# Side-chain chemistry of a minibinder against Cmr5

The site on Cmr5, a subunit of the CRISPR Cmr complex of Archaeoglobus fulgidus, posed a problem of mixed chemistry. Its helices exposed aromatic and other nonpolar side chains among lysines and acidic residues, beside a loop carrying glutamates. A binder had to cover the greasy surface without leaving nearby polar groups cut off from water and unpaired.

Target sequence: MDIREIEQERASFAFKVVSDIKDKYSQNKKVQGKYSSYAEKAPTIILNNGLGATLAFFLSKLEKPIDDVDYKSINPESFGNAENIAYAFLYKHLSTWLAEGNGKDSAFSGLTNGEDPLKYIMEKTAIDVAISTEEALSILNWIKKFAKAMLEEEL

Starting binder sequence: FKEIVNFLKNTPEGYSILAAMLKRIKKNEDDPEAVDIVAKGEDAVASGADITDLAYDLLEYIANNL

The two are predicted to dock like this:
């Protein structure tokens, strides 16, 4: 697999998910600003605390009991405030990339074969966790760049 | 970048996003590269020219500088 193809896949995914935020929340600067701020900070949180702790932190902001962690069941638009909406989108975007990538016919189809990444890394070796962490940092680098370029700033 | 460029040049939503990105990059007045990209963008819009080369330059700037 060509390293350049994966990087292009990352950029394409990141542009798509940030474009979705812009489209859905064009009239809501607070959601846009919160998402951009959280995406900017997420890499540092991961480096300081690890991917698992970061994902668990995002889930804690959603205030719903989760008997079985499943990024696919999260509906970010259903939350009532900008912070919860932004955390839900960021968790869902990051988890979707790690679990599915751009889909099974793409150059990157994920690392976890559709399993929720938090569940995946809780069950796997340190090597698998490290691979997942590096991928999370790589996709967040693109997500934060496009968020900075496309979304309204939080004041 | 080919898919992103096609979206930017072929959809109303893409044009809106292109405008937002140029506006954001314009804030970097002290960066000659940013000034050049914005000037190209304004010239392309004014002349109705194809934006393909501009879109690639803009994406590369974002990748390397944001």
């Amino acid at each position: 697999m060509d390293i350049r193809e994966i990087e292009q896949e990352r950029a394409s995914f990141a542009f798509k998910v940030v474009s979705d935020i812009k489209d859905k929340y064009s009239q809501n600067k607070k959601v846009q600003g919160k998402y951009s701020s959280y995406a900017e900070k997420a890499p540092t949180i991961i480096l300081n605390n690890g991917l698992g702790a970061t994902l668990a932190f995002f889930l804690s902001k959603l205030e719903k009991p989760i008997d079985d962690v499943d990024y696919k069941s999260i509906n970010p638009e259903s939350f009532g405030n900008a912070e919860n909406i932004a955390y839900a989108f960021l968790y869902k975007h990051l988890s979707t990339w790690l679990a599915e990538g751009n889909g099974k016919d793409s150059a990157f189809s994920g690392l976890t074969n559709g399993e929720d990444p938090l569940k995946y890394i809780m069950e796997k070796t340190a090597i698998d966790v490290a691979i997942s962490t590096e991928e999370a940092l790589s996709i967040l680098n693109w997500i934060k760049k496009f968020a900075k370029a496309m979304l309204e700033e939080e004041l | 970048f080919k898919e992103i460029v096609n979206f930017l040049k072929n959809t109303p939503e893409g044009y809106s996003i292109l405008a937002a990105m140029l506006k954001r990059i314009k804030k970097n007045e002290d960066d000659p590269e940013a000034v050049d990209i914005v000037a190209k963008g304004e010239d392309a819009v004014a002349s109705g020219a194809d934006i393909t080369d501009l879109a690639y330059d803009l994406l590369e700037y974002i990748a390397n500088n944001l």

All structures and binding effects here were computed, and experiments might show otherwise.

In the 66-residue starting binder, Ile4, Phe7 and Leu8 of helix 1 and Ile17 of helix 2 gathered around target Phe15. Binder helix 4 lay against target Trp142, Lys145, Phe146 and Ala149. Each variant was made from the best design so far and compared with it.

## Arg24Gln/Asp43Ala

Arg24Gln/Asp43Ala scored above the starting design and was carried forward. In binder helix 2, Arg24 had formed a salt bridge with target Glu153 and hydrogen bonds to the backbone of Lys148 and Leu151. Gln24 kept the Leu151 bond and lay along target Ala149 through Glu152, while binder Lys23 and Lys27 gained salt bridges to Glu152. The shorter, neutral amide may have suited this loop, although Asp43Ala, away from the interface in helix 3, could have contributed.

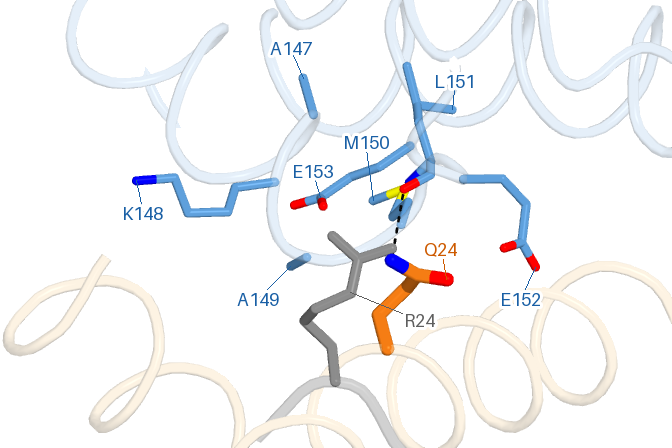
Arg24Gln is shown beside target Ala147 through Glu153, with the old side chain gray, the new one orange and target residues blue. These views use one predicted model apiece and draw its polar contacts as dashes; some don't hold up in repeat predictions, and the text doesn't count them.

## Lys2Glu/Gln24Arg/Glu29Gly/Ala55Thr

Lys2Glu/Gln24Arg/Glu29Gly/Ala55Thr was predicted to be severely damaging and was dropped. The binder could not be placed reliably. Only position 24 had made steady target contact, but a flexible loop glycine at 29 or a β-branched threonine in helix 4 might also have unsettled the fold.

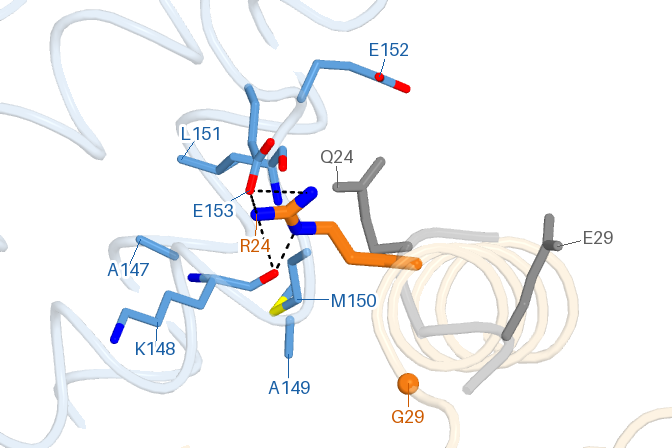
Gln24Arg and Glu29Gly are shown with target Ala147 through Glu153.

## Asn6Asp/Leu54Val

Asn6Asp/Leu54Val scored about level with the best design so far and was not kept. Neither position, in helices 1 and 4, engaged the target before or after. The salt bridge from binder Lys23 to target Glu152 disappeared, as did some packing by binder Ile17, suggesting that these contacts were dispensable.

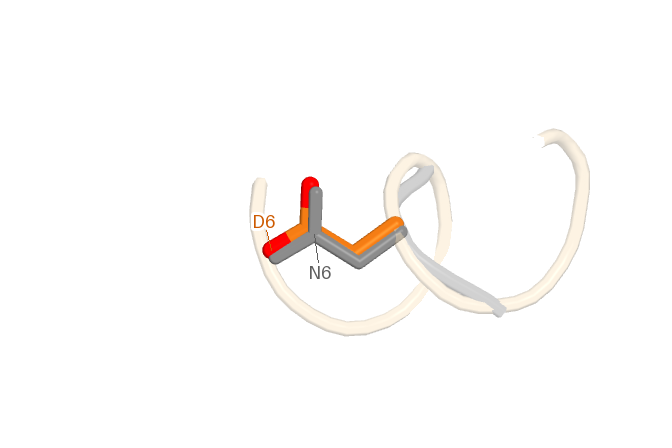
Asn6Asp is shown with no target residue near enough to draw.

## Ile4Thr/Lys27Arg/Leu59Tyr/Leu66Arg

Ile4Thr/Lys27Arg/Leu59Tyr/Leu66Arg gave a far poorer predicted binder and was discarded. Binder Ile4 had rested on target Phe15, Leu59 on Phe146, and Leu66 on Lys148 and Ala149, while Lys27 had paired with Glu152. Adding polar groups to nonpolar contacts plausibly hurt, but the new pose was too uncertain to show how.

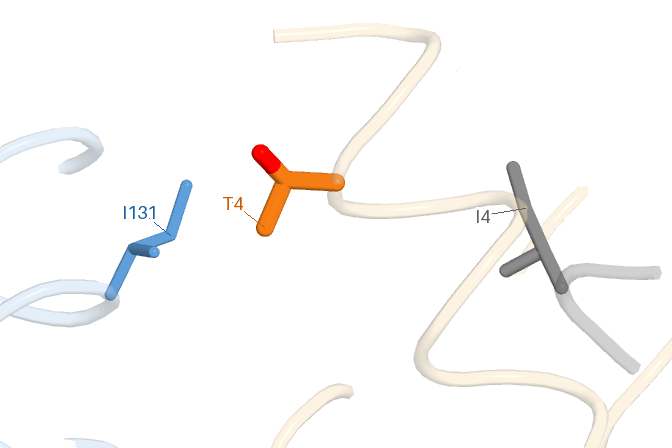
Ile4Thr is shown near target Ile131, with the old binder laid onto the new pose.

## Ile17Met/Ala20Ser

Ile17Met/Ala20Ser scored below the best design so far, which stayed in place. In helix 2, Met17 reached the same target residues as isoleucine had: Phe15, Ser19, Lys22 and Met150. Ser20 only grazed target Lys22, where alanine had packed. Binder Leu8 also lost target Phe15, and Gln24 lost some loop packing, so the pair may have shifted the fit across the interface.

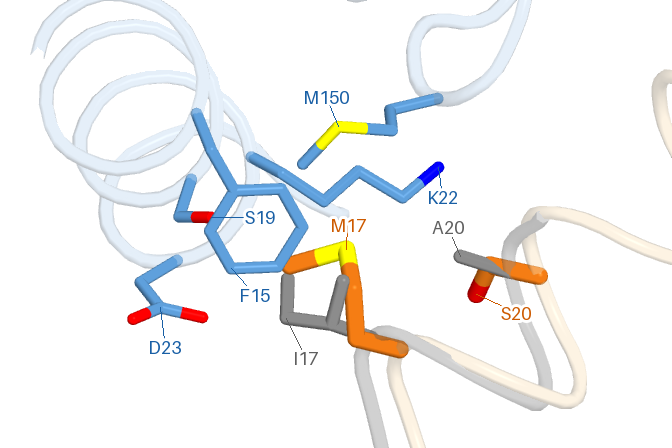
Ile17Met and Ala20Ser are shown with target Phe15, Ser19, Lys22, Asp23 and Met150.

## Ile17Leu/Gln24His/Ala49Gly/Ala63Glu

The Ile17Leu/Gln24His/Ala49Gly/Ala63Glu variant was a poorer predicted binder and was set aside. It altered both helix 2 contacts and added charge at binder position 63, where alanine had sat against target Trp142. Loop position 49 had been off the interface. Without a dependable pose, the cause remained unresolved.

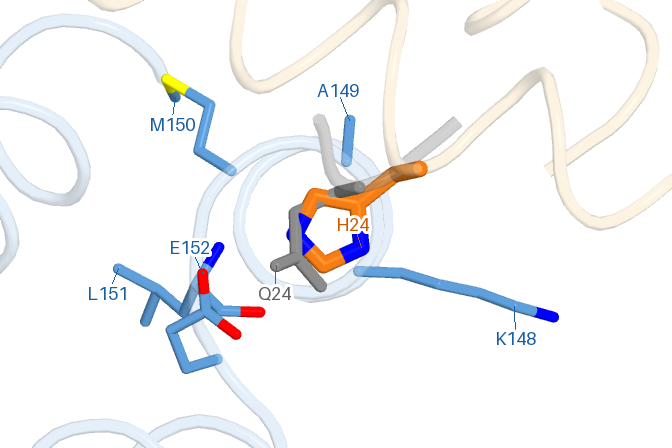
Gln24His is shown beside target Lys148 through Glu152.

## Asp57Ala/Asn64Asp

Asp57Ala/Asn64Asp was predicted to be tolerated, with no clear gain, and was not retained. It moved a negative charge between helix 4 positions that had no lasting target contact. Binder Gln24 stopped packing against target Glu152 at no evident cost.

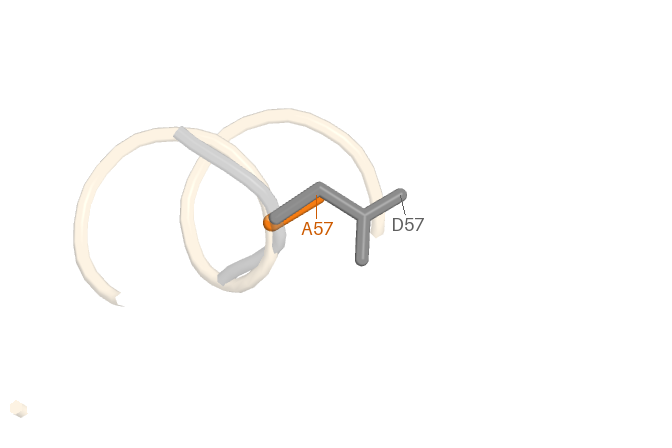
Asp57Ala is shown with no target residue within drawing range.

## Met21Leu/Gln24Met/Ile62Tyr/Leu66Tyr

Met21Leu/Gln24Met/Ile62Tyr/Leu66Tyr scored far below the best design so far and was dropped. Binder Met21 had touched target Phe15 and Met150, while Ile62 and Leu66 had shared target Ala149. Tyrosines may have been too bulky there, and Met24 lacked glutamine's hydrogen-bonding amide. No trustworthy pose emerged to support either explanation.

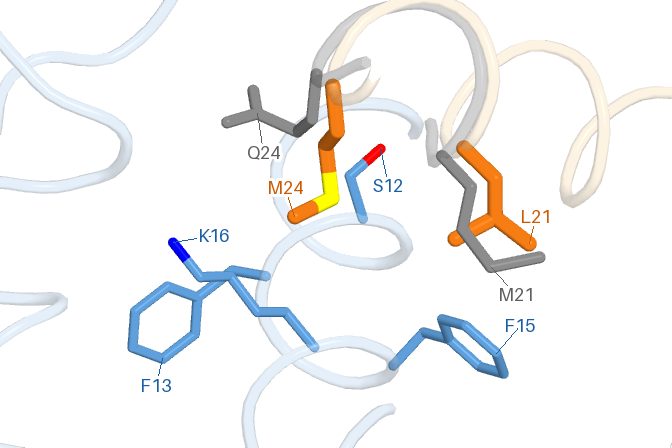
Gln24Met and Met21Leu are shown near target Ser12, Phe13, Phe15 and Lys16, with the old binder overlaid on the new pose.

## Ile17Glu/Gln24Trp/Ile62Met/Leu66Gln

With Ile17Glu/Gln24Trp/Ile62Met/Leu66Gln, the design became a much poorer predicted binder and was not kept. Its placement was uncertain. Burying a carboxylate where binder Ile17 had met target Phe15 and Met150 would probably be costly, although the bulky Trp24 or altered packing around target Ala149 could also have been responsible.

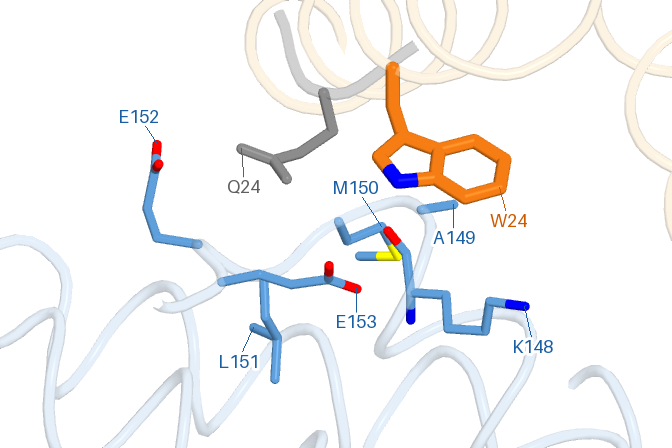
Gln24Trp is shown beside target Lys148 through Glu153.

## Glu3Pro/Pro12Asp/Glu13Arg/Leu54Val

Glu3Pro/Pro12Asp/Glu13Arg/Leu54Val was predicted to be strongly advantageous and became the best design so far. Early in binder helix 2, Glu13 had lacked a steady partner, whereas Arg13 lay against target Asp23 and formed a salt bridge with it. Binder Ile25 also reached target Ala149. Pro3 gave up glutamate's hydrogen bond to target Ser12, and positions 12 and 54 stayed off the interface. Charge complementarity was a likely contributor, though the arginine was not tested alone.

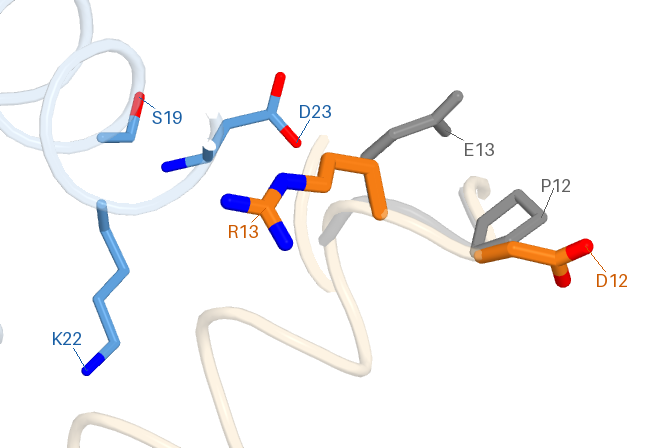
Glu13Arg and Pro12Asp are shown with target Ser19, Lys22 and Asp23.

## Leu8Phe/Ser16Thr/Val45Leu/Asn64Asp

Leu8Phe/Ser16Thr/Val45Leu/Asn64Asp scored slightly above the best design so far and replaced it. Binder Phe8 met target Phe15, as leucine had, while the other substituted residues made no steady contact. Pairing aromatic rings might have helped, but no new contact explained the small gain.

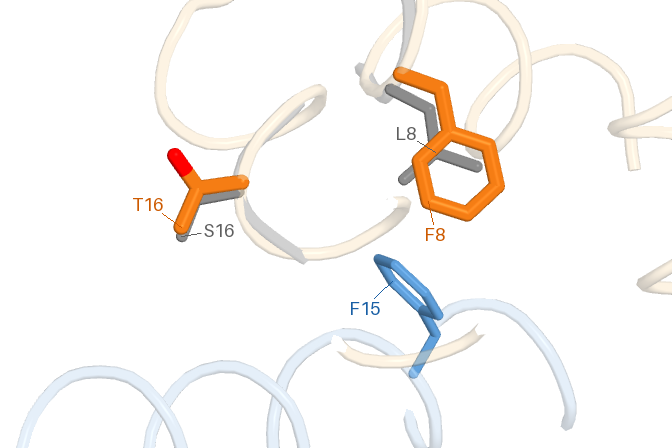
Leu8Phe and Ser16Thr are shown with target Phe15.

## Phe8Leu/Ala20Ser/Val35Lys/Ala43Asp

Phe8Leu/Ala20Ser/Val35Lys/Ala43Asp left predicted binding about unchanged and was not adopted. Binder Leu8 still covered target Phe15, Ser20 brushed target Lys22 and Ala149, and the new helix 3 charges stayed clear of the target. A ring at position 8 therefore seemed optional. Tolerance of Ser20 also hinted that Met17 had caused the earlier Ile17Met/Ala20Ser decline, though the backgrounds differed.

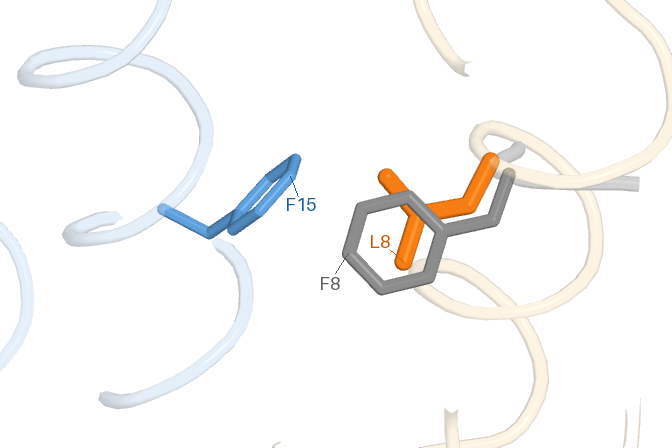
Phe8Leu is shown with target Phe15.

## Phe8Leu/Gln24Arg/Gly41Leu/Ala63Glu

Phe8Leu/Gln24Arg/Gly41Leu/Ala63Glu scored far below the best design so far and was discarded. The contacts did not readily explain this: binder Arg24 regained its salt bridge to target Glu153, and positions 8 and 63 kept their partners, although Arg13 lost a hydrogen bond to target Ser19 and Ile25 left Ala149. A carboxylate against target Trp142, or leucine crowding the fold at position 41 in helix 3, may have been unfavorable.

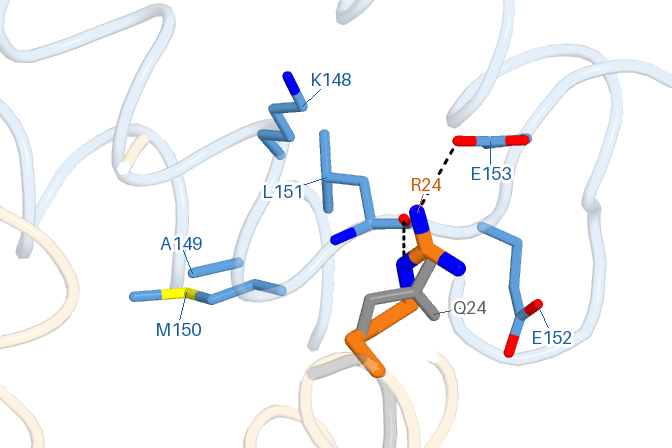
Gln24Arg is shown beside target Lys148 through Glu153.

## Arg13Ser/Ile17Lys

Arg13Ser/Ile17Lys was predicted to be damaging and was not carried forward. Binder Arg13 had bridged target Asp20 and Asp23 and hydrogen-bonded to Ser19, none of which serine reached. Binder Lys17 paired with Asp23 but lost isoleucine's packing against target Phe15 and Lys22. Relocating the positive charge apparently failed to compensate for these losses.

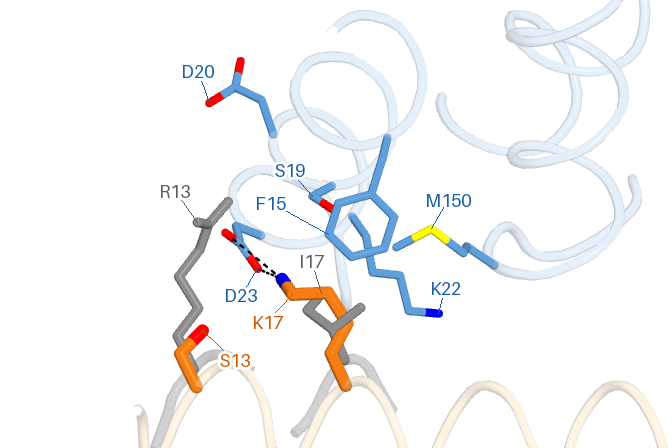
Ile17Lys and Arg13Ser are shown with target Phe15, Ser19, Asp20, Lys22, Asp23 and Met150.

## The resulting design and what the predictions favored

The overall best design carried Glu3Pro/Leu8Phe/Pro12Asp/Glu13Arg/Ser16Thr/Arg24Gln/Asp43Ala/Val45Leu/Leu54Val/Asn64Asp. It was a far better predicted binder than the starting design, with a confidently modelled interface.

Final binder sequence: FKPIVNFFKNTDRGYTILAAMLKQIKKNEDDPEAVDIVAKGEAALASGADITDVAYDLLEYIADNL

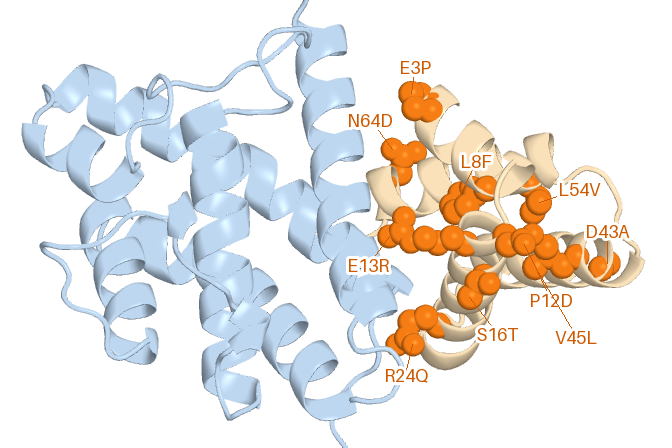
The final complex is shown with the target pale blue, the binder pale orange and side chains that differ from the start as orange spheres.

The predictions favored a nonpolar center with polar partners at its edges. Binder Ile4, Phe7, Ile17, Met21 and either phenylalanine or leucine at position 8 surrounded target Phe15. Aliphatic Leu59, Ile62 and Leu66 covered the patch around target Phe146 and Ala149, while Phe1 and the small Ala63 met target Trp142. At the edges, the favored designs placed arginine at binder position 13 against target Asp20 and Asp23, and glutamine at 24 against the backbone of target Leu151.

The predictions disfavored variants that put charged or polar groups, or bulky tyrosines, into the nonpolar center. Every variant replacing binder Ile17, Gln24 or Ala63 scored lower, although each carried other substitutions too. They favored preserving that packing and pairing charges at its rim, since a new salt bridge did not by itself ensure a better predicted binder.